# Antibody Fv variants against a Burkholderiaceae imine deaminase

The target is a reactive intermediate/imine deaminase from Burkholderiaceae.

Target sequence: MFPIERFNTTEKLSKAVASGSFIFVSGQVPDNAAASAYDQTLEAMHKVGKYLEVAGGNSSSMLLAVLFVKDLENLEEINRAWGDWLPAGVAPARACVQATPASSQFALQVFAVGQKAIMTGDAAASD

Starting Fv: VH: EVQLVESGAEVKKPGSSVKVSCKASGSTFDNYYISWVRQAPGQGLEWMGRINRESGETRYAQKFQGRVTITADESTSTAYMELSSLRSEDTAVYYCARENSSYPGSPFFYWGQGTTVTVSS VL: QSALTQPASVSGSLGQSVTISCTGTSSDIGRYFVASWYQQHPGKAPNLMIYDDVRAYGVSNRFSGSKSGNTASLTISGLQAEDEADYYCSSLLKNGASVFGGGTKLTVL

Predicted complex (target, then binder):
């Protein structure tokens, strides 16, 4: 049995949760709603990256990403930013779905699942 | 868990060199950085440089450019910091620290215990 | 002179909140200022507390990070005696070098 690690926990959610080798990053939204869809995408992905790192992974160990995209006219900019952020050869399983984020001022929200890139054998053995 | 174990304390004369080692364990992750950070008595933390463990690429703080050499031995998972032309103001604790990411701005998640280097005549 | 400026000291009473600032020189830092915060007790190695606004594993929710423009802030609420320590911010500069602020000594009164 693996311990559950929680990061930036509030009453309603944790910003990230890890157990075993898996890291679940809650839906990340940008900071600046007035920024371009390109910049908003980079902001959201940088947040995903921070949580992956504190939980023992990084942008190269992402397994799954779901992009909830508010306006499809922004898809080209969003995909360009995604490609610029993602290291070559490590793209996760990705779904891109038109949906309005709960924070409706933002162009997108990103839900991600990653994998720890360190100590996977030690974590399994430490119980 | 990731652990960084440094070599033992050193006493050196001015003008000589010191080489401190940092052995990493507990990681299956190959694309990380090792940085060296020093702290003189009563002073703050000073970043000296980093090495990308996988590629061997280095970056040095301007203050130490020309005096510091950081290397890595992939087969032993050990990084080294060599500081030459030692002066009394180089007396400090020398830490190694690990960055987990190829992502810019990654913090130092793991630290060695520190190596005390004393430079005196 | 560091590219990151911190106050030399701050103090607060038990149970109060304190904020430690870290201001970057705009010519040295990039468009996206990201600071990390380290706690150091005497004789010990530094310990990562905050990566930007994200707490490291096991760090109390009394610690939080924020930023505005080129200034990052570490806020410690509900001050406890064990919070007395030195605090450092760090960041990556445009030139690819990392840097630490000068450090802030927190005294708990």
């Amino acid at each position: 049995m693996f311990p559950i690690e929680r990061f930036n926990t509030t009453e309603k959610l944790s910003k990230a949760v890890a157990s075993g080798s898996f890291i679940f990053v809650s839906g990340q939204v940008p900071d600046n709603a007035a920024a371009s869809a390109y910049d908003q995408t980079l902001e959201a992905m940088h947040k995903v990256g921070k949580y992956l790192e504190v939980a023992g992974g990084n942008s190269s160990s992402m397994l799954l990403a779901v992009l909830f995209v508010k306006d499809l006219e922004n898809l080209e900019e969003i995909n360009r930013a995604w490609g610029d952020w993602l290291p070559a050869g490590v793209a996760p399983a990705r779904a891109c779905v038109q949906a309005t984020p709960a924070s409706s001022q933002f162009a997108l929200q990103v839900f991600a699942v990653g994998q720890k890139a360190i100590m996977t054998g030690d974590a399994a053995a430490s119980d | 868990e990731v652990q960084l174990v440094e070599s033992g304390a050193e006493v050196k004369k001015p003008g000589s060199s010191v080489k401190v080692s940092c052995k990493a364990s507990g990681s299956t992750f190959d694309n990380y950085y090792i940085s060296w950070v020093r702290q003189a008595p009563g002073q703050g933390l000073e970043w000296m440089g980093r090495i990308n463990r996988e590629s061997g690429e280095t970056r040095y703080a301007q203050k130490f450019q020309g005096r510091v050499t950081i290397t890595a031995d992939e087969s032993t998972s050990t990084a080294y910091m060599e500081l030459s032309s030692l002066r009394s103001e180089d007396t400090a604790v020398y830490y190694c620290a690990r960055e987990n990411s190829s992502y810019p701005g990654s913090p130092f998640f793991y630290w060695g215990q520190g190596t005390t280097v004393t430079v005196s005549s | 002179q560091s590219a990151l400026t911190q106050p030399a000291s701050v103090s607060g009473s038990l149970g109060q909140s304190v904020t430690i600032s870290c201001t970057g020189t705009s010519s040295d830092i990039g468009r996206y200022f990201v600071a990390s915060w380290y706690q150091q007790h005497p004789g010990k190695a530094p310990n990562l507390m905050i990566y930007d606004d994200v707490r490291a594993y096991g760090v109390s929710n009394r610690f939080s990070g924020s930023k505005s423009g080129n200034t990052a802030s570490l806020t410690i609420s509900g001050l406890q005696a064990e919070d007395e320590a030195d605090y450092y911010c760090s960041s990556l500069l445009k030139n690819g070098a990392s840097v630490f602020g000068g450090g802030t000594k927190l005294t708990v009164l």

All structures and binding outcomes here are computed, not measured.

## Light CDR2 and heavy CDR1

The first variant, light p.Tyr51Arg + p.Arg55Leu (numbered sequentially along each chain), has a strongly negative predicted binding outlook. In the starting design, light framework Tyr51 lies against target Lys50, Glu53 and Val54, while light Arg55 rests on target Asn8 and hydrogen-bonds to it through its backbone. The variant cannot be placed reliably. Arginine may be repelled by target Lys50, though neither substitution is tested alone.

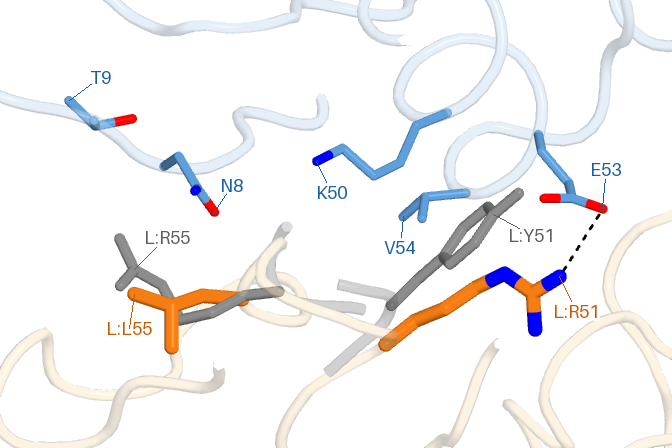
Light p.Tyr51Arg + p.Arg55Leu near target Asn8, Lys50, Glu53 and Val54, with old side chains gray, new ones orange and target residues blue. Here and below, any dashes link polar atoms that lie close in one sampled model; the discussion ignores those that don't recur across predictions.

Against the starting design, heavy p.Asn31Asp + light p.Val54Gly is predicted to give a far poorer binder. Heavy Asn31 only grazes target Asn58 and Ser60, whereas light Val54 nestles against helix residues Lys50, Tyr51 and Val54 of the target. No dependable complex emerges, but loss of the valine's nonpolar surface is a plausible cause.

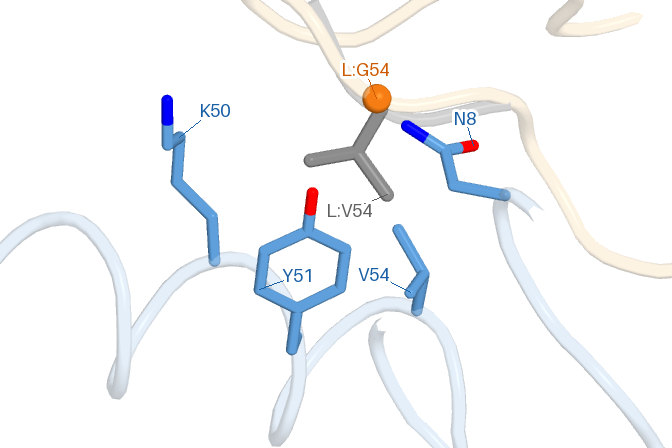
Light p.Val54Gly, overlaid on the earlier pose, near target Lys50, Tyr51 and Val54.

Grafting heavy p.Phe29Tyr + p.Asp30Gly onto the starting design improves its predicted grip. Heavy Tyr29 keeps phenylalanine's packing and backbone pairing with target Ala117, adding contact with target Ser60 and Ser61 and a backbone hydrogen bond to target Asn58. Heavy Gly30 brushes target Ser60 where aspartate had no steady partner, and heavy Ser27 gains backbone pairing with target Met119. Glycine's flexibility may help the loop settle. The pair carries forward in the best design so far.

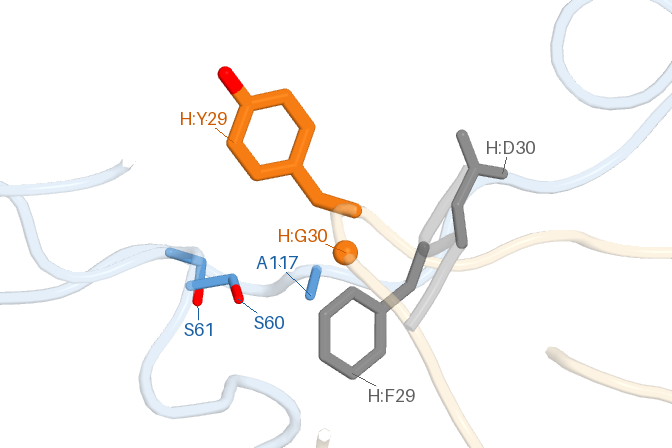
Heavy p.Phe29Tyr + p.Asp30Gly near target Ser60, Ser61 and Ala117, with the old binder overlaid on the new pose.

For heavy p.Tyr29Asn + light p.Val54Gln, the direction of predicted binding is steeply downward. Polar amides replace the ring lying on target Ser60, Ser61 and Ala117 and the valine on the target helix. The resulting placement is uncertain, but both patches may lose close packing.

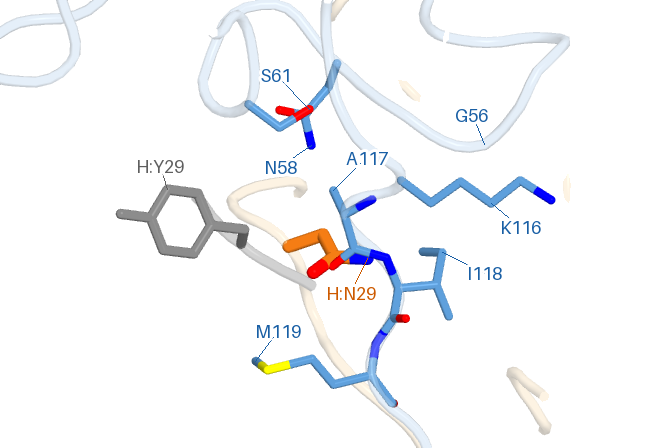
Heavy p.Tyr29Asn, overlaid on the earlier pose, near target Asn58, Ser61 and Ala117.

## Heavy CDR3 and light CDR2

The computed binding outlook for heavy p.Asn100Ile + light p.Tyr57Ser is strongly negative. Beforehand, the heavy Asn100 backbone hydrogen-bonds to target Asn58, and light Tyr57 covers target Glu5 and Phe7. With no trustworthy structure for the variant, the contacts cannot show whether the branched isoleucine or the missing ring matters more.

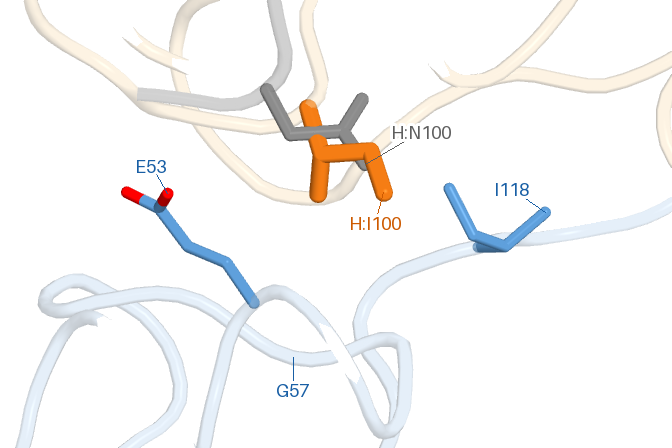
Heavy p.Asn100Ile near target Glu53, Gly57 and Ile118.

Against the best design so far, light p.Asp53Lys + p.Arg55Tyr is predicted to give a poorer binder. Light Asp53 forms a salt bridge with target Lys50 and a backbone hydrogen bond to target Asn8; lysine holds neither. Light Tyr55 retains arginine's backbone bond to target Asn8, so charge reversal beside target Lys50 seems the likelier cause. Heavy Ser27, Thr28 and Tyr29 also lose hydrogen bonds.

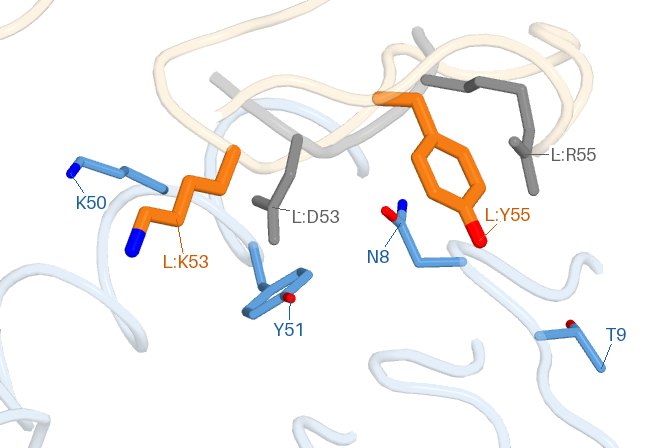
Light p.Asp53Lys + p.Arg55Tyr near target Asn8, Lys50 and Tyr51.

Adding heavy p.Tyr103Lys + light p.Ala56Leu to the best design so far improves its modelled grip. Light Leu56 reaches target Val54, where alanine made no steady contact. Heavy Lys103 gives up tyrosine's contacts with target Trp85 and Pro87. Heavy Thr28 gains packing against target Ile118, although it and heavy Asn100 lose hydrogen bonds. The new nonpolar contacts may outweigh these losses, but credit belongs to the pair, and both substitutions are kept.

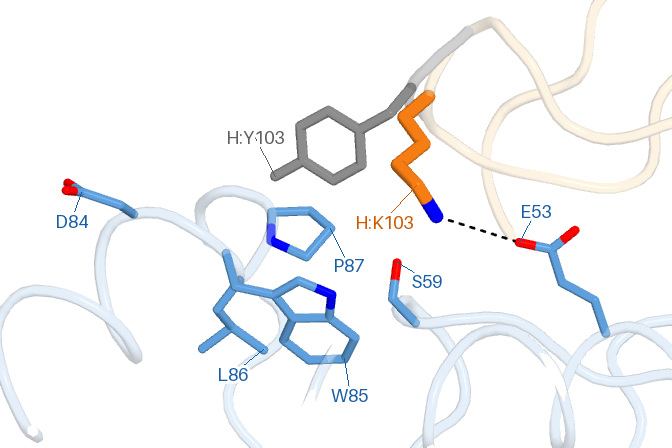
Heavy p.Tyr103Lys near target Asp84, Trp85 and Pro87.

With heavy p.Ser101Ala + light p.Tyr57Ser, predicted binding moves in neither direction. Heavy Ala101 loses serine's hydrogen bond to target Glu53. Light Ser57 still touches target Phe7 and exchanges packing for a hydrogen bond at target Glu5, while heavy Lys103 gains a bond to the target Asp84 backbone. The pair is not kept. Tolerance of light Ser57 here suggests that heavy Ile100 drove the earlier decline, although the backgrounds differ.

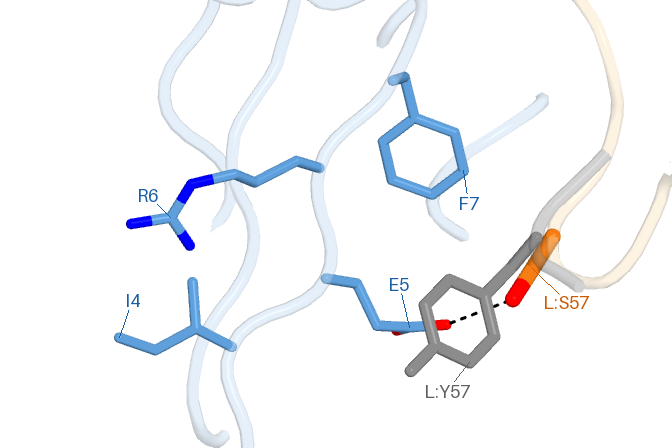
Light p.Tyr57Ser near target Glu5 and Phe7.

Heavy p.Ser101Met + light p.Leu56Asn has a negative predicted binding outlook. Heavy Met101 leans on target Glu53 instead of hydrogen-bonding to it, and light Asn56 only skims target Val54. Because the preceding variant tolerates losing the same hydrogen bond, the missing leucine contact is the likelier explanation, though methionine's bulk may contribute.

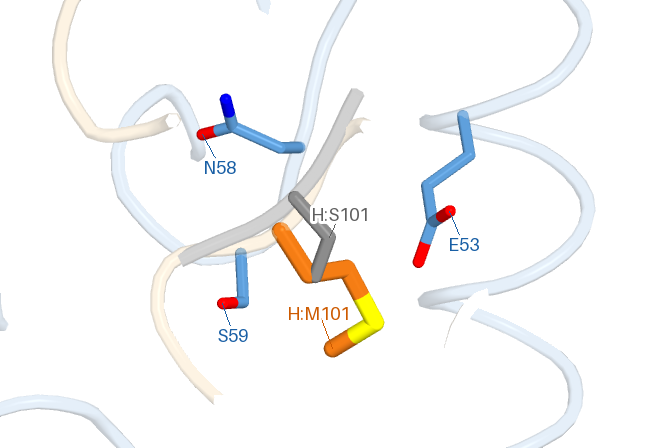
Heavy p.Ser101Met near target Glu53, Asn58 and Ser59.

## The CDR1 loops and nearby light-chain positions

Heavy p.Thr28Tyr + light p.Arg55Asn is predicted to bind about as well as the best design so far. Heavy Tyr28 keeps threonine's contacts with target Ala117 and Ile118 and adds a hydrogen bond to target Asn58. Light Asn55 preserves the backbone bond to target Asn8. The added bond may merely repay the cost of displacing water, and the pair is not kept.

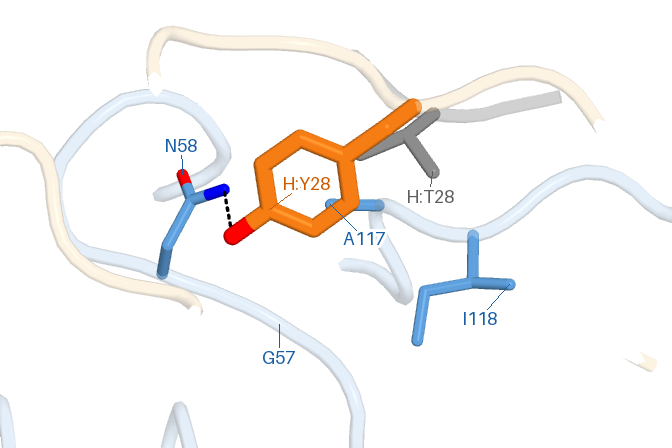
Heavy p.Thr28Tyr near target Asn58, Ala117 and Ile118.

Grafting light p.Val34Tyr + p.Ala97Asn onto the best design so far tightens its predicted grip. Light Tyr34 meets target His46, where valine had no steady partner, while light position 97 makes no lasting contact before or after. Light Tyr51 loses contact with target Glu53. The longer aromatic side chain plausibly explains the gain, though an indirect effect of the asparagine is possible. Both substitutions carry forward.

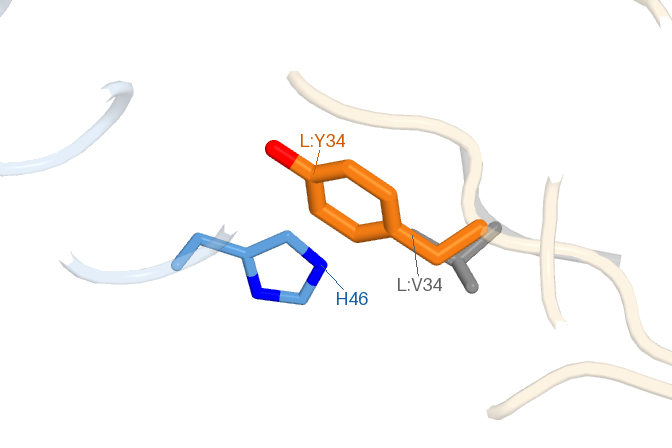
Light p.Val34Tyr near target His46.

For heavy p.Gly30His + light p.Tyr51Asp, computed binding turns sharply downward. Heavy His30 loses glycine's backbone hydrogen bond to target Asn58, and heavy Ser27, Thr28 and Tyr29 shed contacts too. Light Asp51 still touches target Lys50 but leaves target Val54 and puts negative charge beside target Glu53. Loop disturbance and repulsion may both contribute.

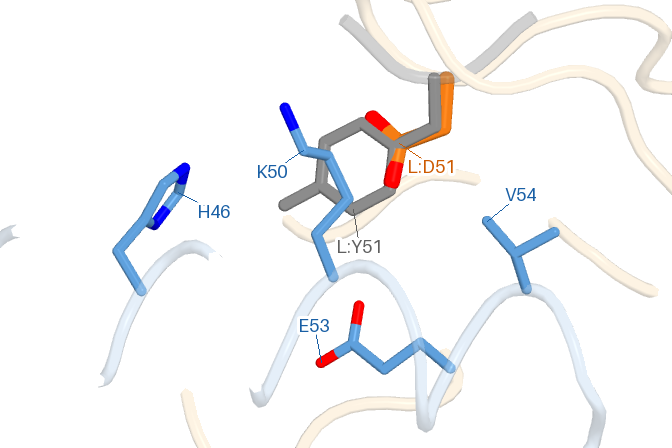
Light p.Tyr51Asp near target Lys50, Glu53 and Val54.

The modelled binding outlook for heavy p.Tyr29Phe + light p.Arg55His is negative. Without the hydroxyl, heavy Phe29 lacks the hydrogen bond that tyrosine now makes to target Gln115, and contacts with target Asn58 and Ser60 also disappear. Light His55 keeps and supplements the backbone bond to target Asn8, which points to the tyrosine's removal as the probable cost.

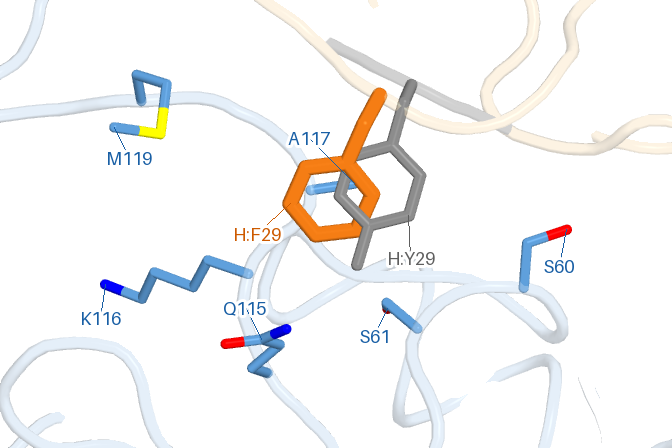
Heavy p.Tyr29Phe near target Ser60, Ser61, Gln115 and Ala117.

## Around target Glu53 and Val54

Against the best design so far, heavy p.Ser106Val + p.Phe109Tyr is predicted to give a far poorer binder. Heavy Val106 loses serine's hydrogen bond to target Glu53. Heavy Tyr109 bonds to that glutamate but loses phenylalanine's contact with target Val54. The new hydroxyl apparently cannot make up for both losses.

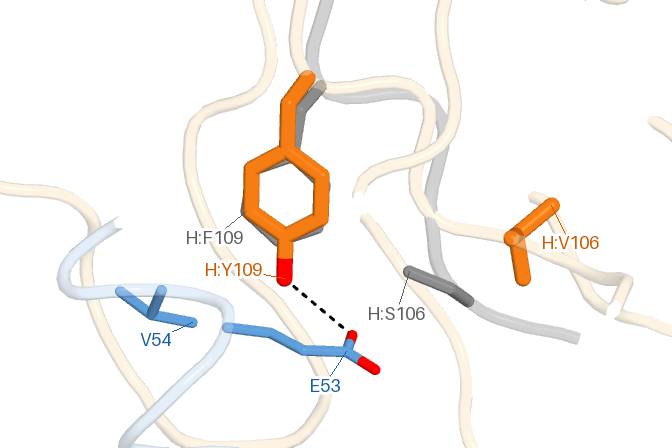
Heavy p.Ser106Val + p.Phe109Tyr near target Glu53 and Val54.

Introducing heavy p.Phe109Val + light p.Val54Asn greatly loosens the predicted grip. Both original side chains press against target Val54, and the variant has no reliable bound arrangement. Shrinking one and making the other polar probably breaks up a shared nonpolar patch.

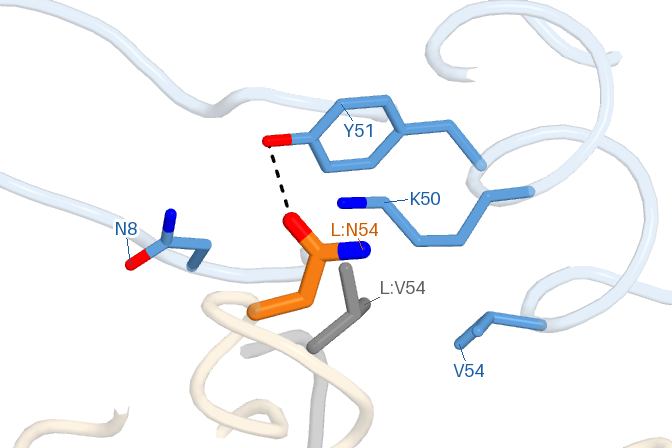
Light p.Val54Asn near target Lys50, Tyr51 and Val54.

## The whole interface

The best design overall carries heavy p.Phe29Tyr + p.Asp30Gly + p.Tyr103Lys and light p.Val34Tyr + p.Ala56Leu + p.Ala97Asn. It is predicted to bind far better than the start, with a confidently modelled interface.

Final Fv: VH: EVQLVESGAEVKKPGSSVKVSCKASGSTYGNYYISWVRQAPGQGLEWMGRINRESGETRYAQKFQGRVTITADESTSTAYMELSSLRSEDTAVYYCARENSSKPGSPFFYWGQGTTVTVSS VL: QSALTQPASVSGSLGQSVTISCTGTSSDIGRYFYASWYQQHPGKAPNLMIYDDVRLYGVSNRFSGSKSGNTASLTISGLQAEDEADYYCSSLLKNGNSVFGGGTKLTVL

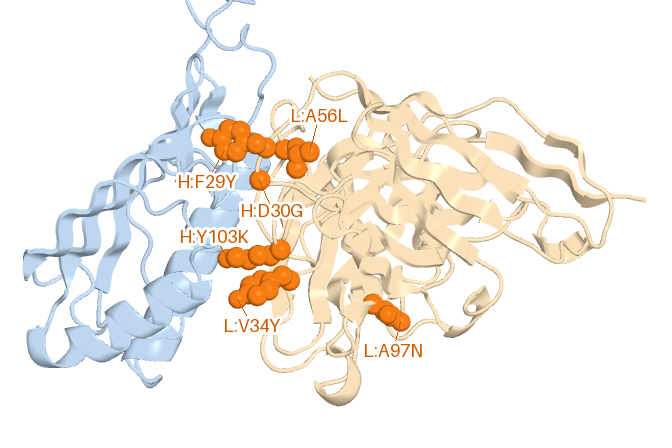
The final complex, with the target pale blue, the binder pale orange and side chains that differ from the start as orange spheres.

The predictions favor nonpolar and aromatic cover around target Val54, supplied by heavy Phe109 and light Tyr51, Val54 and Leu56. Nearby, they favor acidic light Asp52 and Asp53 facing target Lys50, a small hydrogen-bond donor at heavy 106 facing target Glu53, and an aromatic ring at light 34 against target His46. In heavy CDR1, they favor Tyr29 followed by Gly30, with the loop's backbone bonding to target Asn58, Ala117 and Met119 and the tyrosine reaching target Gln115.

Heavy 28 and 101 and light 55 and 57 appear to tolerate some change. The predictions argue against charge at light 51, positive charge at light 53, glycine or polar amides at light 54, and replacing heavy Tyr29 or Phe109. Since every variant pairs two substitutions, each single-position preference remains an inference.